# Fitting a nanobody to a hydrophobic patch on PleD

A patch of methionine, valine and phenylalanine side chains poses a chemical problem: a binder must cover their greasy surfaces closely without leaving nearby backbone groups short of hydrogen bonds. Here the patch lies on the helices, strands and loops of the response regulator PleD from Planctomycetia, possibly a single domain of that protein.

Target sequence: MSDSTLPEGTHRILIADDNVANRELLEAYLAEIDCEIETSVDGQDTLDKIASFEPDVVLLDVMMPKLSGFEVCKQIKDNPDTSHVMVFVDVSNAFAMP

Starting nanobody: QVQLQESGGGLVQAGDSLRLSCAASGRTSNIVATGWFRQAPGKEREFVAASILGTYYADSVKGRFTISRNNAKNTVYLQMNSLKPEDTAVYYCVAADLDYGGDPYDYKRTVYWGQGTQVTVSS

Co-folded model of the target and the binder:
Amino acid sequence: MSDSTLPEGTHRILIADDNVANRELLEAYLAEIDCEIETSVDGQDTLDKIASFEPDVVLLDVMMPKLSGFEVCKQIKDNPDTSHVMVFVDVSNAFAMP
Amino acid sequence: QVQLQESGGGLVQAGDSLRLSCAASGRTSNIVATGWFRQAPGKEREFVAASILGTYYADSVKGRFTISRNNAKNTVYLQMNSLKPEDTAVYYCVAADLDYGGDPYDYKRTVYWGQGTQVTVSS
């Protein structure tokens, strides 16, 4: 689910997940890639960071506090300024599966 | 409440194509995500494909399977091309809805599963 499917030319990655252990695991997996990494801890923080960090890719947990990842994804794709951002969803969490 | 019913499974030969359907009924207006999982004998249920404002596929099916939707019929499809014996499994349709109760910051997600449809691919 992590970087095996990242688009060519990925430079800035936002990890949107409210679980500190998950964020740290993803950061460790991504450490081998020449990219900038930022994190966010809830749906609103994610939207704020998309504006301030301007990621190329968002690794999105759908079950975050404040705004769900489903709503965040919708807002990203509905906004022409951010619709180009590639969003990768943790499908297992979207459907409550391991 | 949402009910999901899969159809279109069967016995096919390796290399064949098959299209699965998943008809959704009930209160479907809040469905935000749909997808397909599968479970082969003796294995855990595994992800196949999802539609969540975009499409997502397991590596093992990329380029061969396509998820699609007919919103007017509340039906989700899985087009399976170039089938292999390792694709043999029970295929489950899944849907998630969100209920905000009037507050987008206080949502509840409910996940619904179909009963499954058997796909068997012989060599």
């Amino acid at each position: 689910m992590s970087d095996s499917t990242l688009p060519e030319g990925t430079h800035r990655i936002l990890i949107a997940d409210d679980n500190v252990a998950n964020r740290e695991l993803l950061e460790a997996y991504l450490a081998e890639i020449d990219c900038e990494i930022e994190t966010s801890v809830d749906g609103q923080d994610t939207l704020d960071k998309i504006a301030s960090f301007e990621p190329d890719v968002v690794l999105l947990d759908v079950m975050m506090p404040k705004l769900s990842g489903f709503e965040v994804c919708k807002q990203i794709k509905d906004n022409p300024d951010t619709s180009h951002v590639m969003v990768f969803v943790d499908v297992s969490n979207a459907f409550a599966m391991p | 409440q949402v009910q999901l019913q899969e159809s279109g499974g069967g016995l096919v030969q390796a290399g064949d194509s098959l299209r699965l359907s998943c008809a959704a009924s009930g209160r479907t207006s809040n469905i935000v995500a749909t997808g397909w999982f599968r479970q082969a004998p003796g294995k855990e249920r595994e992800f196949v494909a999802a539609s969540i404002l975009g499409t997502y596929y397991a590596d093992s099916v990329k380029g061969r399977f396509t998820i699609s939707r007919n919103n007017a019929k509340n039906t989700v499809y899985l087009q399976m091309n170039s089938l292999k014996p390792e694709d043999t499994a029970v295929y489950y349709c899944v849907a998630a809805d969100l209920d905000y109760g009037g507050d987008p910051y206080d949502y509840k997600r409910t996940v619904y599963w179909g009963q499954g449809t058997q796909v068997t691919v012989s060599s």

Nothing here has been made or assayed, so every structure and binding effect is a prediction. Numbering runs sequentially along each chain, not by an antibody scheme. Residues belong to the nanobody unless marked as the target's.

## Round 1

Problem: What do Y56D and D59S do in CDR2?

Solution: Predicted affinity falls, and no reliable pose emerges. Y56 covers target V89 and V91 and hydrogen-bonds to the backbone of target V87, whereas D59 has no steady contact. Trading the ring for a charge is the likelier cause.

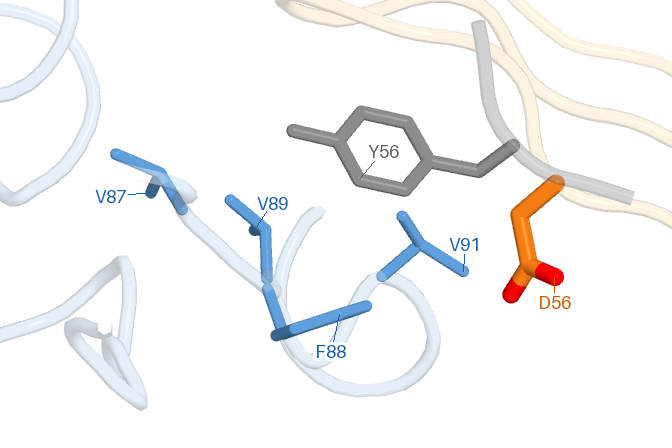
Y56D near target V87, V89 and V91, with the old side chain gray, the new one orange and the target blue. Throughout, dashed lines are the polar contacts of just the one model drawn; the text goes by what most predictions agree on, which may be fewer bonds.

## Round 2

Problem: How do L98I and R109K fare in CDR3?

Solution: The calculation disfavors them, leaving the pose uncertain. L98 rests on target F70, while R109 touches target M63 and A96 and bonds to the backbone of target N93 and A94. Lysine keeps the charge but may not reproduce arginine's hydrogen bonds.

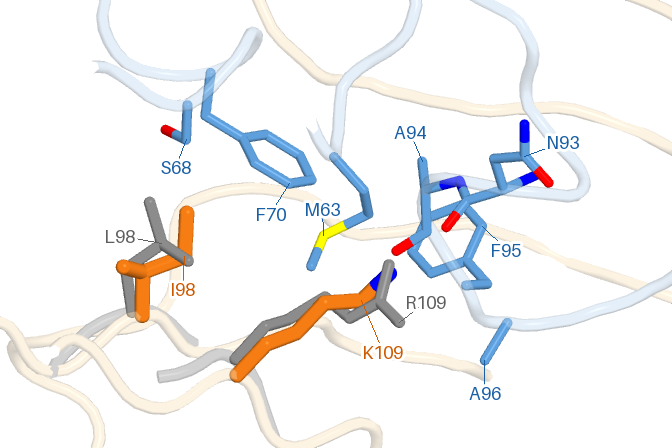
R109K and L98I, overlaid on the earlier pose, near target M63, F70 and A94.

## Round 3

Problem: What follows from G35F in CDR1 and Y105Q in CDR3?

Solution: A large predicted loss follows, with no dependable pose. G35 grazes target F95 and may have no room for a ring. Y105 bonds to target Q44 and lies against target K66 and L67, which glutamine would probably cover less well.

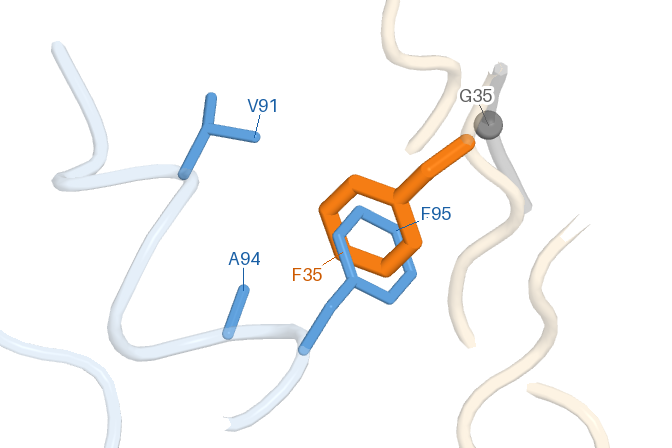
G35F, overlaid on the earlier pose, near target V91 and F95.

## Round 4

Problem: What about A50V in CDR2 with A96E in CDR3?

Solution: The variant is predicted to bind far worse and cannot be placed confidently. Both alanines touch target F95, and A50 also meets target V91. Added bulk and charge may suit these close, nonpolar quarters poorly.

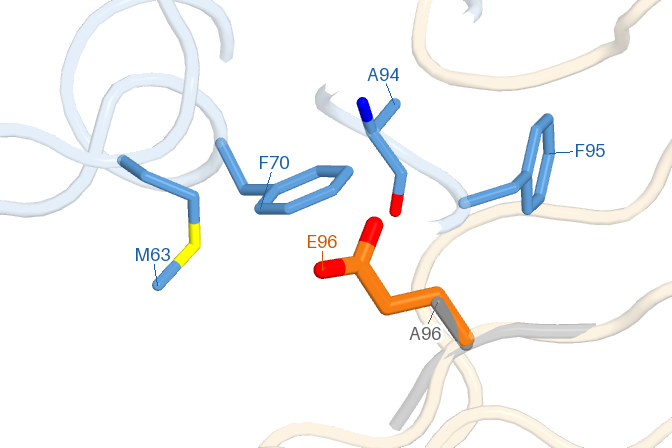
A96E, overlaid on the earlier pose, near target F70 and F95.

## Round 5

Problem: What happens with Y56N in CDR2 and Y107T in CDR3?

Solution: Predicted affinity falls sharply, and the pose is unresolved. Y56 covers the target's valines, while Y107 lies on target M63 and S68 and bonds to the backbone of target M64. Short polar replacements probably lack the reach.

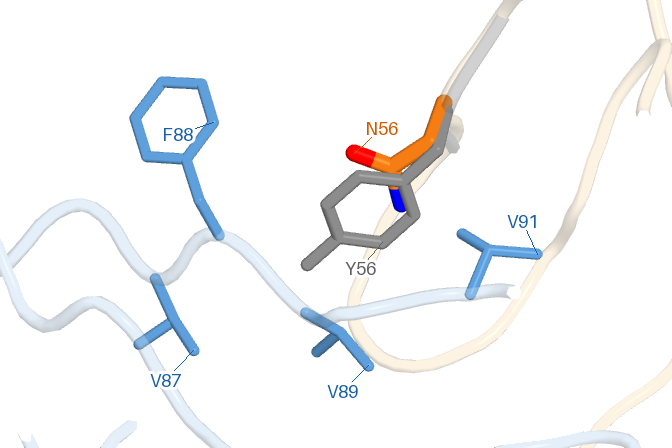
Y56N, overlaid on the earlier pose, near target V89 and V91.

## Round 6

Problem: How do A95L and R109Y affect CDR3?

Solution: They bring a predicted gain and become the running best. Y109 keeps arginine's contact with target M63 and its bond to the backbone of target A94, giving up target N93 and A96 but reaching target F70. The ring plausibly suits these nonpolar neighbors.

Position 95 goes from grazing target F95 to no steady contact, though leucine could help indirectly. Elsewhere, L53 trades target K74 for target V89, while A33 and A96 loosen their hold on target F70 and F95, respectively.

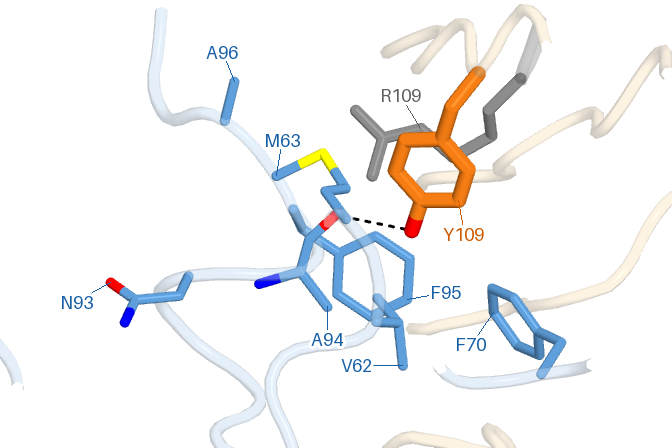
R109Y near target M63, F70 and A94.

## Round 7

Problem: Starting from this running best, what do T34L in CDR1 and Y109M in CDR3 do?

Solution: The calculation strongly disfavors them and finds no trustworthy pose. T34 only brushes target F95. Methionine is greasy but lacks the ring and hydroxyl that may fit Y109 among target M63, F70 and A94.

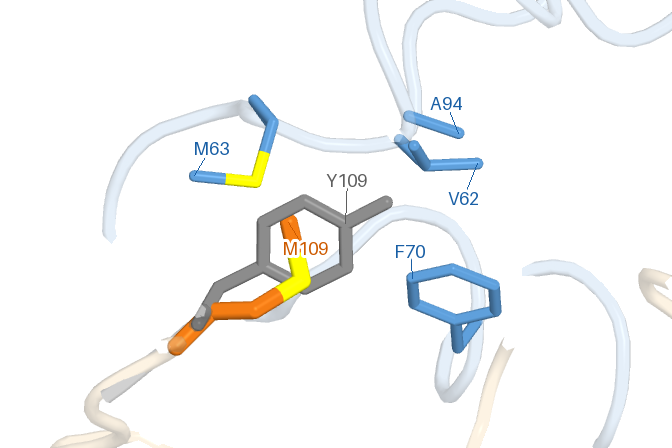
Y109M near target M63, F70 and A94.

## Round 8

Problem: How does I52F in CDR2 combine with Y100I in CDR3?

Solution: The pair gives a large predicted loss and an uncertain pose. I52 nestles among target V62, F70 and V89, where phenylalanine may be too big. Isoleucine's side chain cannot replace the hydrogen bond from Y100 to target S68.

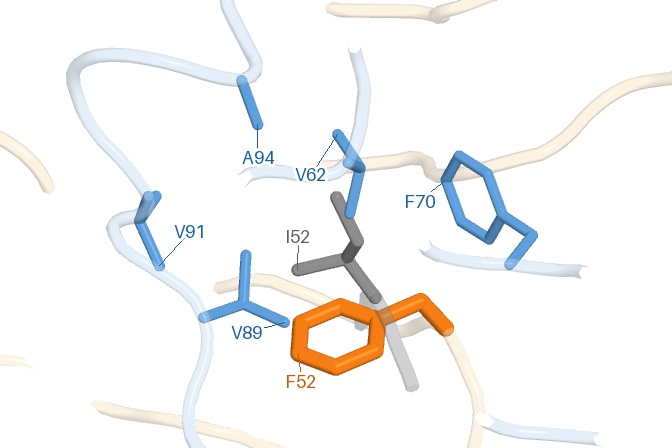
I52F, overlaid on the earlier pose, near target V62, F70 and V89.

## Round 9

Problem: What comes of G35P in CDR1 and Y107F in CDR3?

Solution: Predicted affinity drops steeply, without a settled pose. Phenylalanine lacks the hydroxyl with which Y107 can bond to the backbone of target M64. Proline may also strain the nanobody's backbone beside target F95.

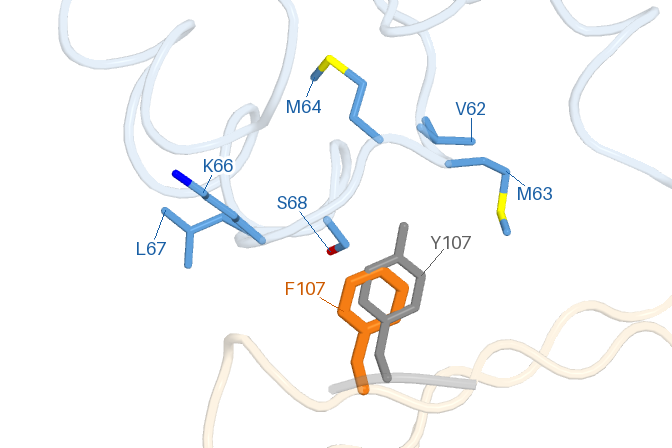
Y107F near target M63, M64 and S68.

## Round 10

Problem: What if Y107F accompanies V94Y, also in CDR3?

Solution: This variant is predicted to bind much worse, and its placement is unclear. V94 touches target F95, which tyrosine could crowd. Two losses involving Y107F suggest that the hydroxyl matters, but neither isolates it.

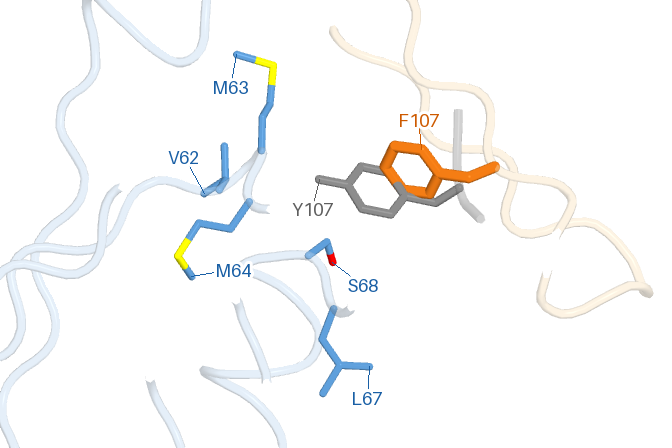
Y107F, overlaid on the earlier pose, near target M64 and S68.

## Round 11

Problem: How do A96V and P104D fare in CDR3?

Solution: They are heavily disfavored by the calculation, with no convincing pose. A96 just skims target F95, and P104 skims target K66 and L67. Such light contacts do not explain the result; the loop's shape may change.

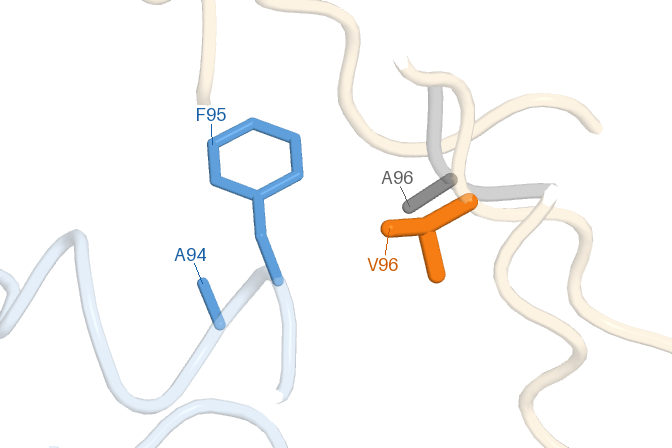
A96V near target A94 and F95.

## Round 12

Problem: What do Y56I in CDR2 and Y109W in CDR3 offer?

Solution: The result is a large predicted loss and no firm pose. Each tyrosine combines packing with a backbone hydrogen bond, Y56 now to target V89 and Y109 to target A94. Hydrophobicity alone seems insufficient without matching shape and polar groups.

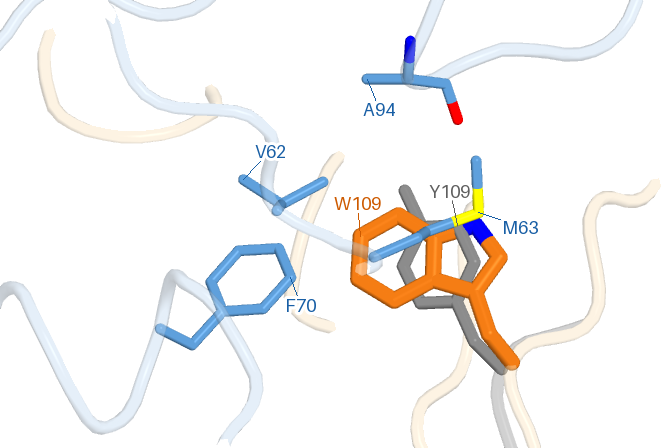
Y109W, overlaid on the earlier pose, near target M63, F70 and A94.

## Round 13

Problem: What happens when Y56D in CDR2 joins L98G in CDR3?

Solution: Predicted affinity falls a long way, and the pose is doubtful. Aspartate would put charge beside target V89 and V91, while glycine removes the side chain covering target F70. Both probably sacrifice nonpolar packing.

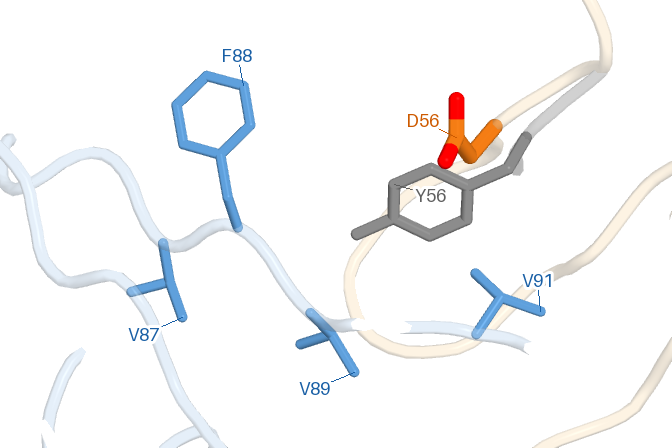
Y56D near target V89 and V91.

## Round 14

Problem: What is the effect of A33W in CDR1 and Y56W in CDR2?

Solution: The calculation disfavors them by a wide margin and yields no reliable placement. A33 already touches target F95, so tryptophan may not fit. At position 56, it stays aromatic but may miss tyrosine's bond to the backbone of target V89.

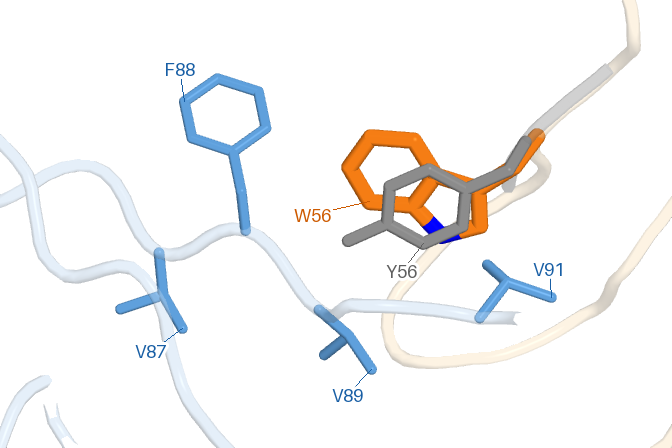
Y56W, overlaid on the earlier pose, near target V89 and V91.

## Round 15

Problem: Where do G35N in CDR1 and Y100R in CDR3 lead?

Solution: They lead to a large predicted loss, with the pose undetermined. Asparagine adds polar bulk beside target F95. Arginine can donate hydrogen bonds but may not reproduce the geometry of Y100 at target S68.

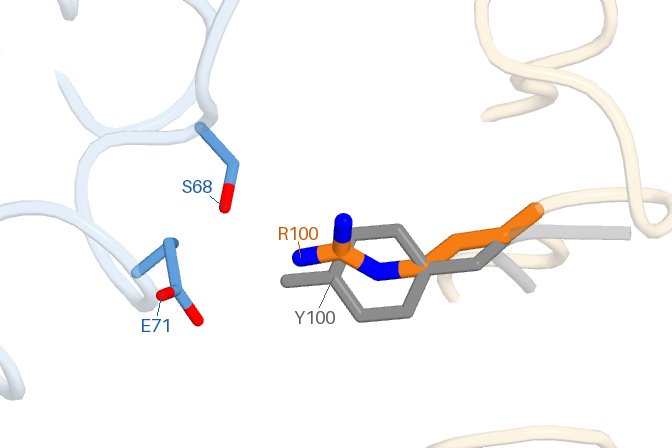
Y100R, overlaid on the earlier pose, near target S68 and E71.

## Round 16

Problem: What do L53Y in CDR2 and V111I in CDR3 change?

Solution: Predicted affinity rises, and this becomes the running best. Y53 keeps leucine's contacts with target F70, C73 and V89, adds target L60, G69, V87 and F88, and bonds to the backbone of target L60 and D61. It appears to fill a greasy pocket while satisfying polar groups there.

I111 touches target F95 as valine does, so Y53 is the likelier contributor, though the two are not separated. Elsewhere, Y56 gains target F88, Y109 gains target V62, and Y100 loses its bond to target S68.

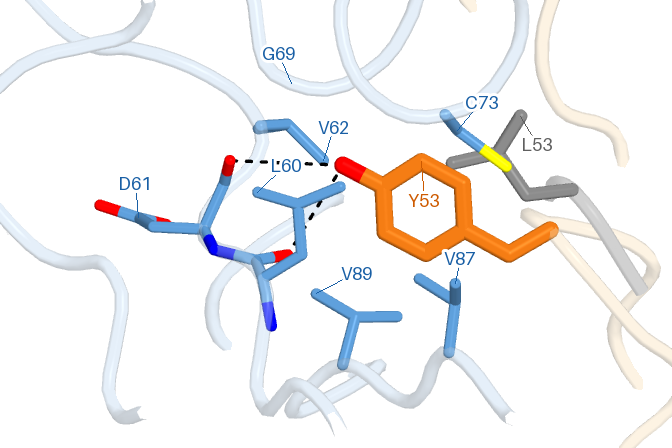
L53Y near target L60, D61, C73 and V89.

## Round 17

Problem: On this new running best, how do T34W in CDR1 and Y53F in CDR2 fare?

Solution: The variant is predicted to bind worse. F53 still meets target L60, F70, C73 and V89, and adds target V62, but loses both backbone bonds along with target G69, V87 and F88. Y56 and Y109 also shed their newest contacts. W34, like threonine, only brushes target F95, which points toward the missing hydroxyl without proving it.

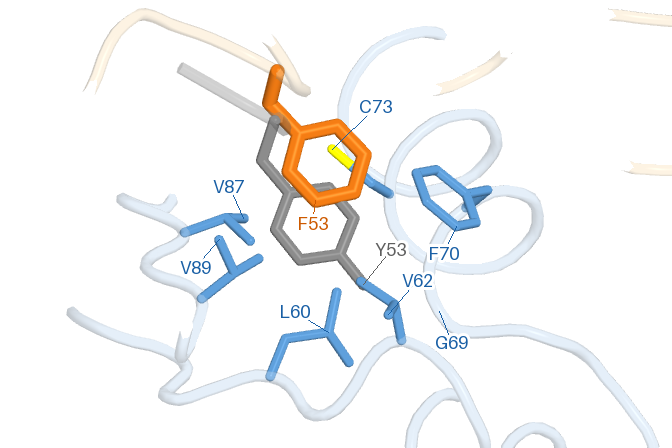
Y53F near target L60, F70 and C73.

## Round 18

Problem: What about Y56R in CDR2 with I111W in CDR3?

Solution: A large predicted loss results, with no credible pose. Arginine puts charge where Y56 covers target F88, V89 and V91. Tryptophan may overfill the space that I111 occupies against target F95.

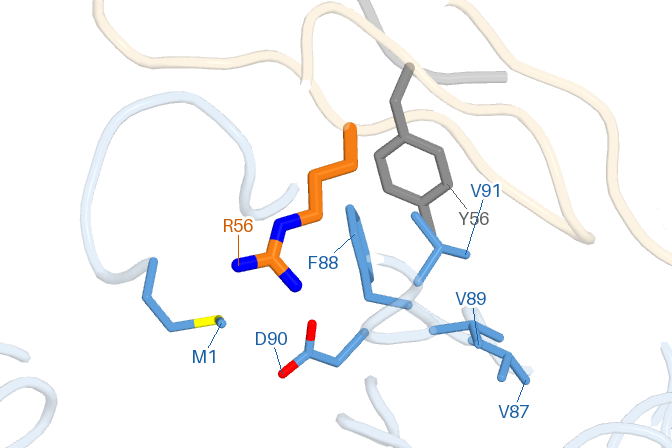
Y56R near target F88, V89 and V91.

## Round 19

Problem: What follows from Y53E in CDR2 and Y105G in CDR3?

Solution: Predicted affinity falls steeply. Of tyrosine's pocket contacts, E53 keeps only target C73, consistent with a charge being unwelcome there. G105 gives up packing on target K66 and L67, merely grazing the lysine, and Y56 loses its packing on target V89.

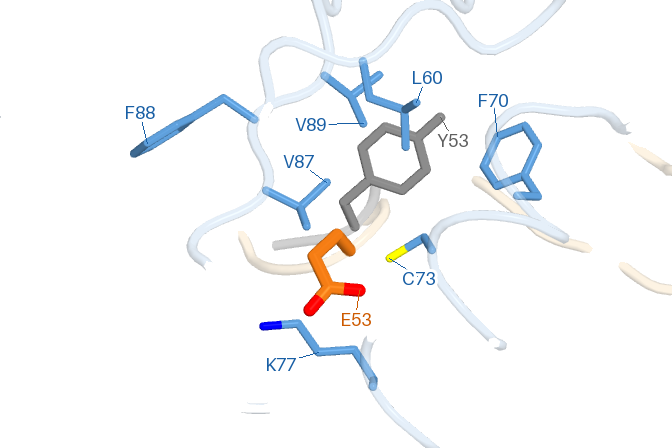
Y53E near target L60, F70 and C73.

## What this target wants

The best design is that of round 16, carrying L53Y, A95L, R109Y and V111I. It is predicted to bind far better than the start, with moderate confidence in its interface.

Final nanobody: QVQLQESGGGLVQAGDSLRLSCAASGRTSNIVATGWFRQAPGKEREFVAASIYGTYYADSVKGRFTISRNNAKNTVYLQMNSLKPEDTAVYYCVLADLDYGGDPYDYKYTIYWGQGTQVTVSS

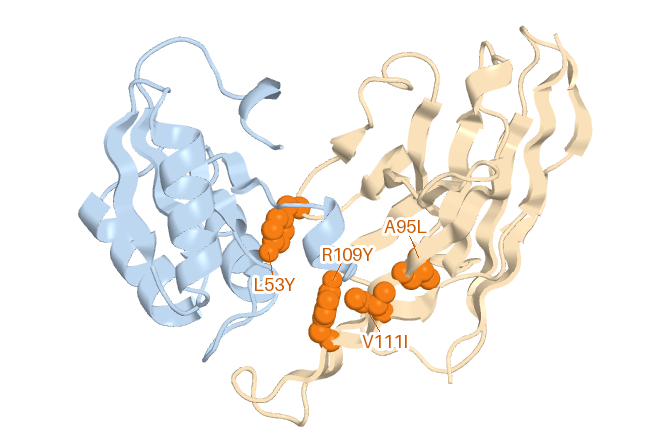
The final complex, with the target pale blue, the nanobody pale orange and the substituted side chains as orange spheres.

The predictions favor tyrosines that both cover nonpolar surface and bond to the target's backbone: Y53 at target L60 and D61, Y56 at target V89, Y107 at target M64 and Y109 at target A94. Around them, V32, I52 and L98 cover target F70, while A33, F37, V94 and I111 surround target F95. Framework F47 meets target V91, F37, R45 and W113 meet target M97, and Y105 covers target K66 and L67.

The calculation disfavors variants that strip those tyrosines of ring or hydroxyl, bring charge to positions 53 or 56, or enlarge small residues such as A33, G35, A50 and A96. Because substitutions always come in pairs, these preferences remain inferences, but together they favor closely fitted hydrophobic side chains, with a hydroxyl where the target's backbone is within reach.